# Mutations in a minibinder against a Pseudomonas response regulator

The target was a response regulator from Pseudomonas.

Target sequence: MGAGPAVLHVLLVEDDSTLRLLACEAIEALGHRAHACESAEAAEQMLRANAFQVLLSDVGLGGRSGLELARQVRDEYSGMHLVLASGHAVDLTREGLGMARLLPKPYDLAQLSALLGELAK

Starting binder sequence: SERREARAAFQAVRDRLESSSIDEIAREISRIIVPRISRRSARRFERLAEDIRQGRLPGPGANTEQGKRAALRRFLDGAEELAELMIDKRNPNE

Predicted structure:
């Protein structure tokens, strides 16, 4: 009855160009699809043009915050997994994002791989 | 083995990270990783390497020699992680 592991379409929002590139390549190497952008504004455009299963967003973006973006996705794209990357503690429940996962920064590619494997079950 | 070869190549670059020129280190990292990734990804790696060389990454000190070497260290460490992932994908039981 079980299907094979799901292929996730990930929207990666990360303003660090090194981490953005490496995470995008790791996601695709693991058999998933990735679209990467550097801002919440670009992510919003991608969301209108494509369907995604996962938002992986840095909280601390240069403009509109990743928390604001995640709340919009929570409200408008009810089936998406939400992952927020942060270098400091964030009370996701208080932010209205109790359904989201927190990915502590700095994270490495092994942590990303484990997270995606868990979500693809 | 491919894994041993990759580790040795990255270690050789790491050993020279503080003594060789920025341009030489960036080129060596690209030489190791580019054959293991797609052509699209290779172009992106080359753009990142150029941004490091020109000091165009955000952050204090990005245009200094010290800042460029710190960025190259991050680039080197990330490239090695990605190479290991790609090698593991081709050799899943190793």

All structures and binding outcomes described here were predicted computationally, and none was measured.

## F45L and L82Y

The first variant, F45L with L82Y, gave a predicted loss. In the starting binder, F45 on helix 3 lay against target L21 and L22, and L82 on helix 4 against target L22 and E25. The variant could not be placed reliably, perhaps because shrinking one hydrophobic side chain and enlarging the other spoiled their shared fit.

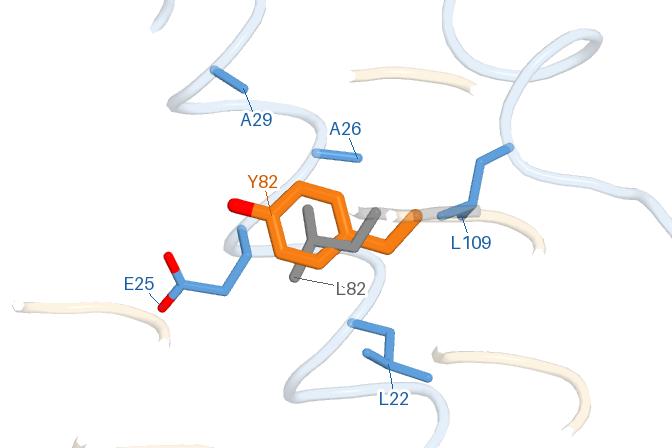
L82Y beside target L22, E25, A26, A29 and L109, with the old side chain gray, the new one orange and target residues blue. Only one of the repeated predictions is pictured each time, with dashes for its possible hydrogen bonds; a bond that most other predictions lack is treated as absent in the text.

## G78D, D88R, K89M and E94Q

The modelled interface deteriorated sharply with G78D, D88R, K89M and E94Q, leaving the binding mode uncertain. Methionine could not reproduce K89's hydrogen bond to the backbone of target A29, and D78 may have brought a charge against hydrophobic target L22. Binder D88 and E94 had made no lasting contact.

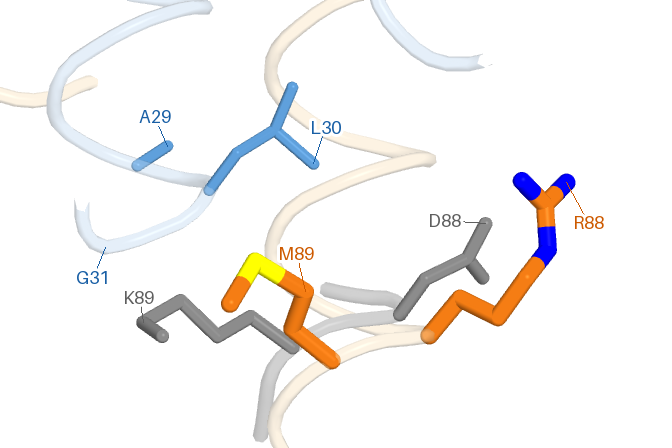
K89M and D88R, overlaid on the parent's pose, with target A29, L30 and G31.

## I33L and D77R

I33L with D77R produced a predicted gain and became the parent sequence. Neither position touched the target consistently before or after mutation, so the contacts did not explain the result.

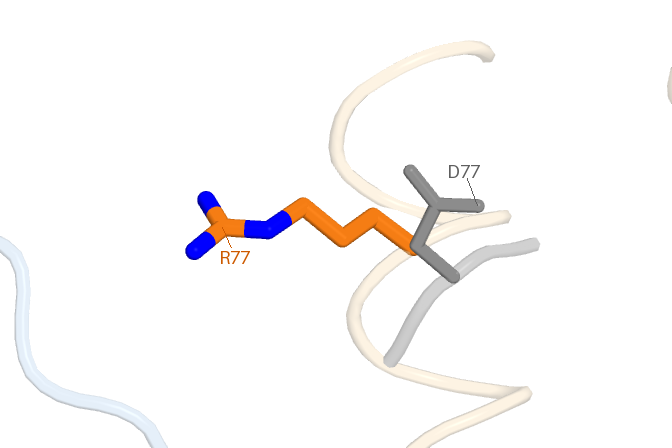
D77R, with no target residue near enough to draw.

## Q66A and L85Y

A large predicted gain followed Q66A and L85Y, and both were kept. L85 had rested against target A26 and L30, whereas Y85 met target A29, L30 and L109 and hydrogen-bonded to the backbone of that alanine. Elsewhere, binder P58 gained contact with target S17 and R74 with target L19, while L82 loosened. Since position 66 had no stable contact, tyrosine's combination of ring and hydroxyl was the likelier cause, though it was not tested alone.

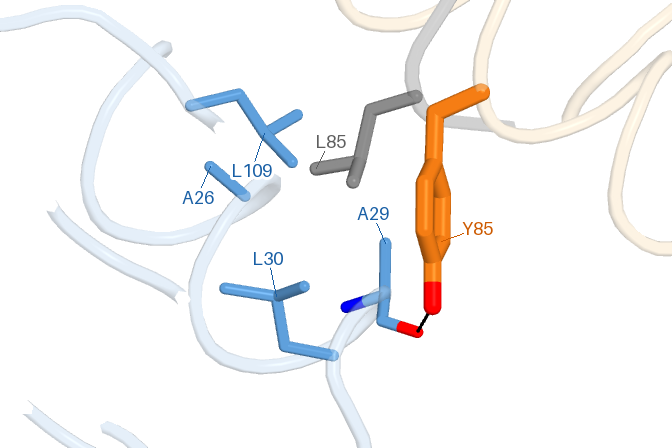
L85Y with target A26, A29, L30 and L109.

## R44H, F45Y and L82H

Combining R44H, F45Y and L82H caused a large predicted loss, and no dependable complex emerged. R44 had lain along target L21 and formed a salt bridge with target E25, a dual role probably beyond the shorter, mostly neutral histidine. The other mutations added polarity at two hydrophobic positions.

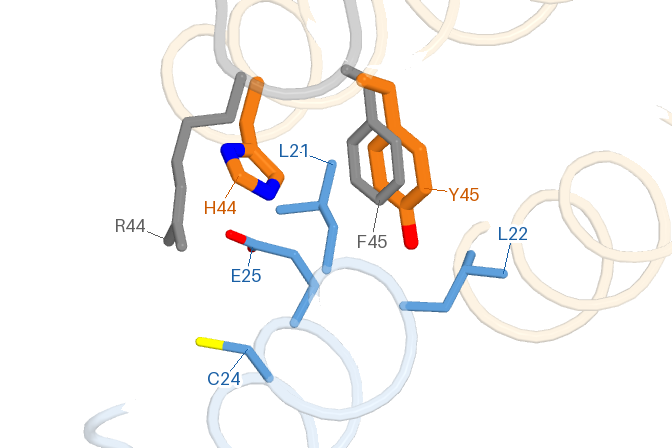
R44H and F45Y, overlaid on the parent's pose, with target L21, L22, C24 and E25.

## A12S, A70K and E80S

With A12S, A70K and E80S the modelled interface improved, and this variant became the parent sequence. None of the old or new residues engaged the target steadily, so any effect was presumably indirect.

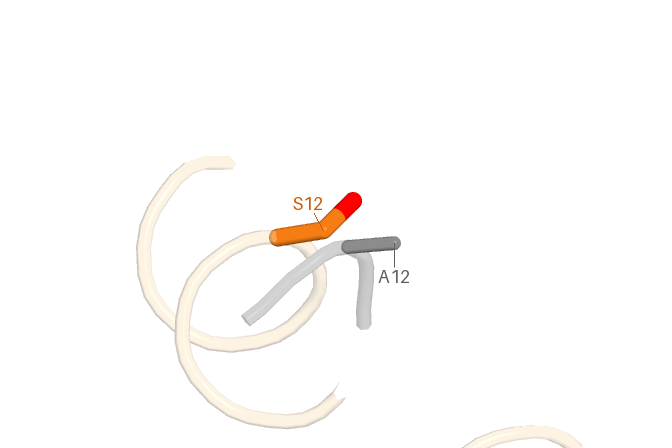
A12S, with no target residue in drawing range.

## S41A and A71I

S41A and A71I brought a large predicted loss and left the binder's position unresolved. Alanine lacked the hydroxyl with which S41 had hydrogen-bonded to target E25. A71 had just grazed target T18, where there may have been no room for isoleucine.

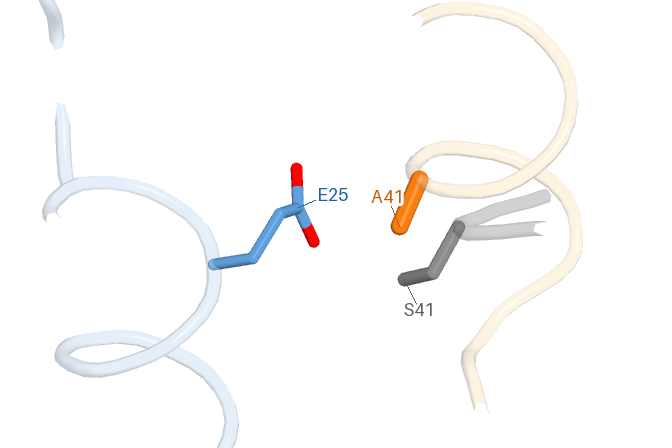
S41A with target E25.

## S12A, K70A and R90A

The modelled interface deteriorated markedly with S12A, K70A and R90A, the first two of which reversed earlier mutations. Contacts offered no explanation, as all three positions lacked a regular target partner in both designs.

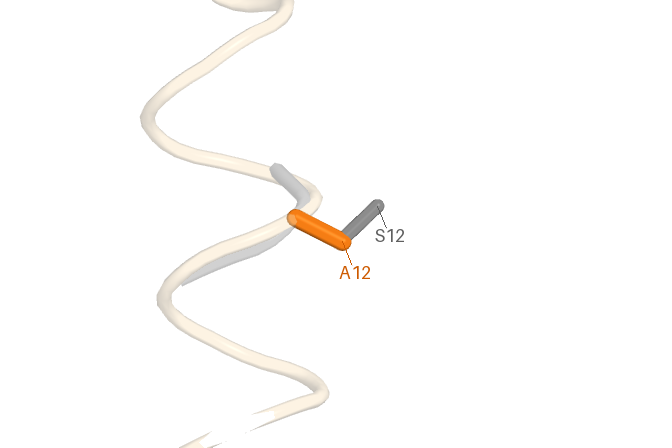
S12A, with the parent binder overlaid on the new pose and no target residue near enough to draw.

## R44Q, L48Y and A71E

R44Q, L48Y and A71E led to a large predicted loss, without a trustworthy binding mode. Neutral glutamine could not keep R44's salt bridge to target E25. Tyrosine may have been too bulky where L48 had fitted against target T18 and L21, and E71 added a charge near the same threonine.

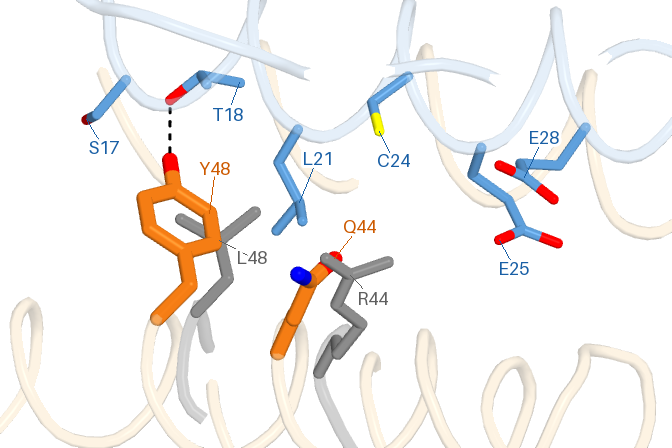
L48Y and R44Q with target S17, T18, L21, C24, E25 and E28.

## F75L and E81M

For F75L with E81M, the predicted loss was large. L75 retained light contact with target T18 and L22. M81 still lay against target D108 but lost glutamate's hydrogen bond to the backbone of target L109, suggesting that an acceptor mattered here. A new salt bridge from binder R44 to target E28 did not compensate.

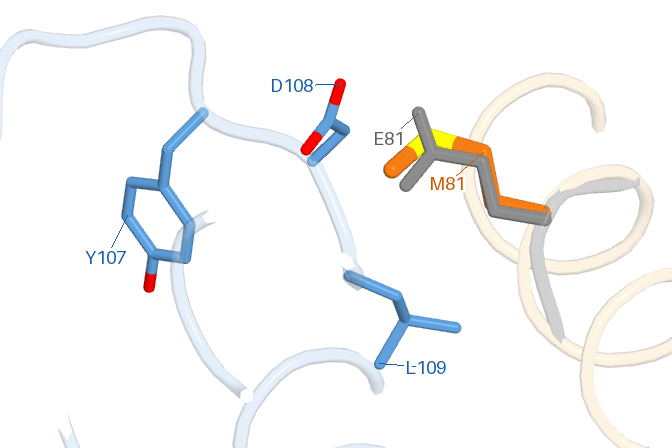
E81M with target Y107, D108 and L109.

## R44F and R77H

R44F and R77H made the modelled interface deteriorate severely, and the binder could not be positioned with confidence. In the parent, R44 paired with target E25, while R77 had come to touch target P106 and hydrogen-bond to the backbone of target Y107. The replacements probably lacked the charge or reach for these roles.

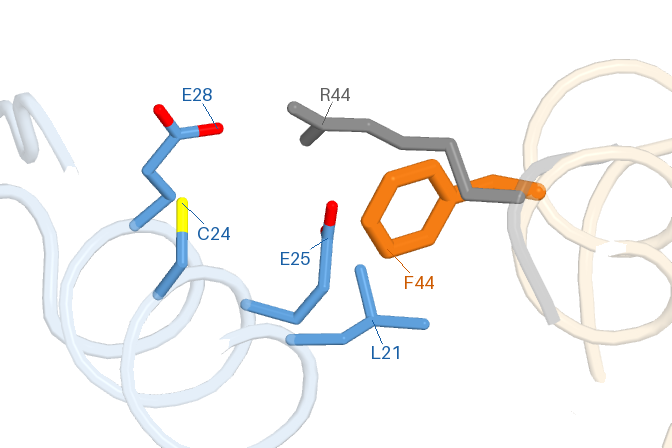
R44F, overlaid on the parent's pose, with target L21, C24, E25 and E28.

## S30I, P58V, G59P and R74D

Together, S30I, P58V, G59P and R74D yielded a predicted gain and entered the parent sequence. In the binder loop, P58 had simply rested on target S17, whereas V58 formed backbone hydrogen bonding with it, plausibly because valine has the amide hydrogen that proline lacks. P59 brushed target D15 and D16, and I30 had no stable partner. D74 stayed against target L19 but replaced a salt bridge to target D16 with a close like charge, a cost the loop may have outweighed.

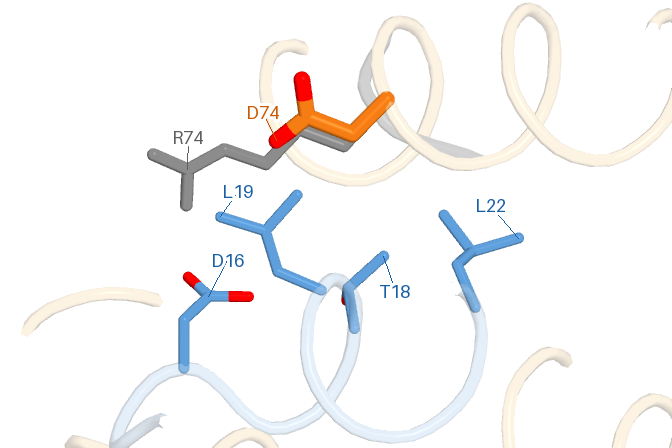
R74D with target D16, T18, L19 and L22.

## E81V and Y85W

A large predicted loss accompanied E81V and Y85W, with no reliable placement of the binder. Valine could not replace E81's hydrogen bond to the backbone of target L109, and tryptophan may have overfilled Y85's site among target A29, L30 and L109.

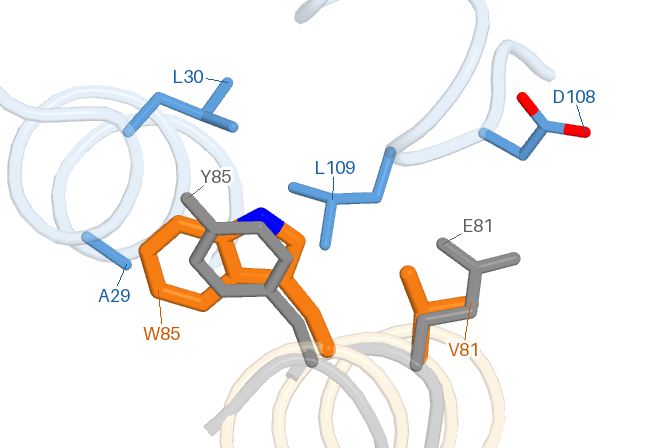
Y85W and E81V, overlaid on the parent's pose, with target A29, L30, D108 and L109.

## R40N, F45V and L57H

The modelled interface deteriorated greatly with R40N, F45V and L57H. N40 lost the salt bridge to target E28, and V45 only skimmed target L21 where phenylalanine had covered target L21, L22 and E25. H57 remained peripheral. New contacts elsewhere, including binder F75 with target T18, apparently could not offset these losses.

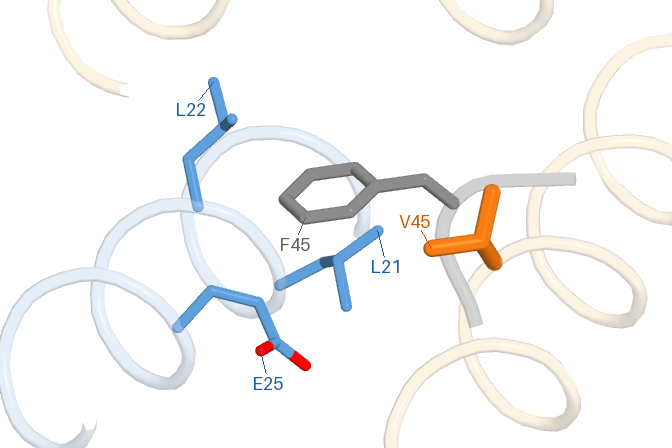
F45V with target L21, L22 and E25.

## R44Y and P59H

R44Y with P59H resulted in a large predicted loss and an ill-defined complex. P59 had made only glancing contact, whereas R44 had bridged to target E25. Every replacement of this arginine removed its positive charge and fared badly, although each came with other mutations.

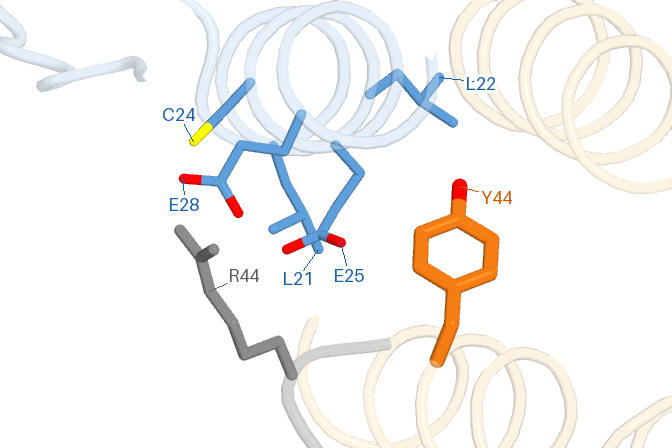
R44Y, overlaid on the parent's pose, with target L21, L22, C24, E25 and E28.

## V58N and G78F

The variant carrying V58N and G78F showed a predicted loss. G78 had scarcely reached target L22, while F78 pressed against target L19, L22, A23, A26 and Y107 through L109. The binder shifted, however, and target E25 exchanged binder R44 and F45 for I37 and S38. N58 also lost the bonds to target S17. The added bulk seemed to come at the expense of existing contacts.

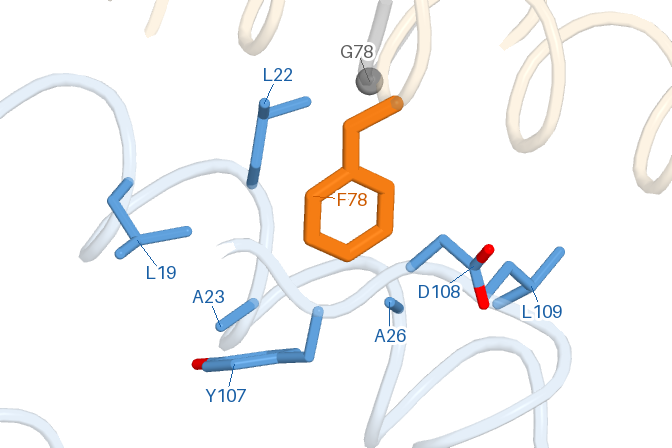
G78F with target L19, L22, A23, A26, Y107, D108 and L109.

## F45Y, V58L and M86I

With F45Y, V58L and M86I, the modelled interface deteriorated substantially. Y45 kept phenylalanine's partners, but L58 lost the bonds to target S17 and I86 a faint contact with target A29. Hydrogen bonds from binder R77 and E81 to the target backbone also disappeared, so the damage may have arisen away from position 45.

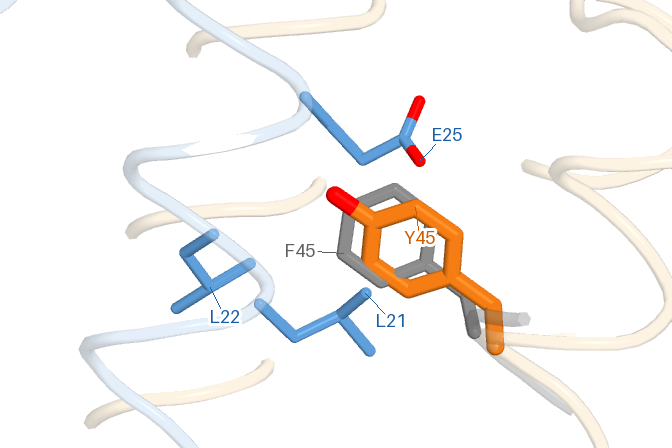
F45Y with target L21, L22 and E25.

## F45R and Y85V

F45R and Y85V gave a large predicted loss, and the binding mode became uncertain. Arginine probably suited target L21 and L22 poorly, while valine was likely too short to span target A29, L30 and L109 as tyrosine had.

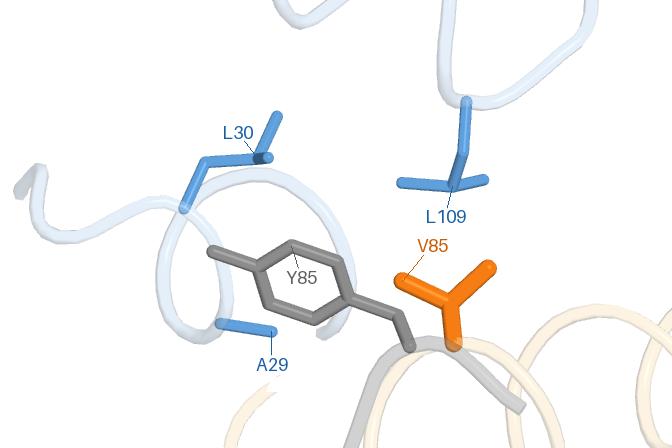
Y85V with target A29, L30 and L109.

## The final design and what the predictions favored

The best design carried A12S, S30I, I33L, P58V, G59P, Q66A, A70K, R74D, D77R, E80S and L85Y. It showed a large predicted gain over the start, with a confidently modelled interface.

Final binder sequence: SERREARAAFQSVRDRLESSSIDEIAREIIRILVPRISRRSARRFERLAEDIRQGRLVPPGANTEAGKRKALRDFLRGASELAEYMIDKRNPNE

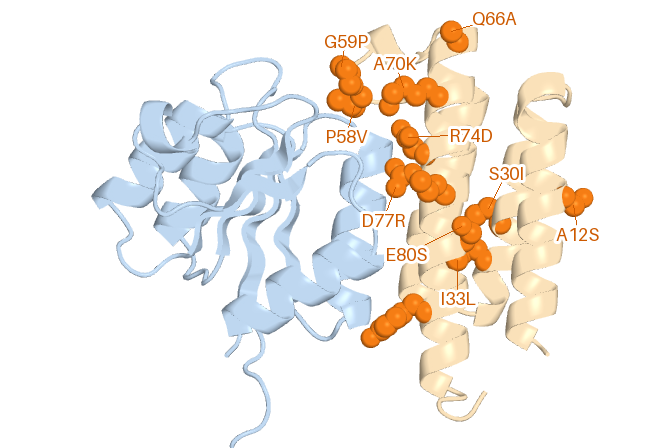
The final complex, with the target pale blue, the binder pale orange and side chains that differ from the start as orange spheres.

On binder helix 3, the predictions favored hydrophobic F45 and L48 over target T18, L21 and L22, next to residues that complemented the target's glutamates: R40 for target E28, and the S41 hydroxyl and R44 for target E25. On helix 4, they favored tyrosine at 85 against target A29, L30 and L109, with the long polar side chains of R77, E81 and K89 bonding to the backbone of target Y107, L109 and A29, respectively. In the loop, valine was the only residue tried at 58 that formed backbone bonds with target S17.

The predictions disfavored variants that removed these salt bridges or hydrogen bonds, put smaller or charged residues at 45, exchanged Y85 for valine or tryptophan, or added bulk or charge at 48, 71 or 78. Because mutations always came in groups, and some outcomes turned on residues without steady target contacts, these preferences remained inferences.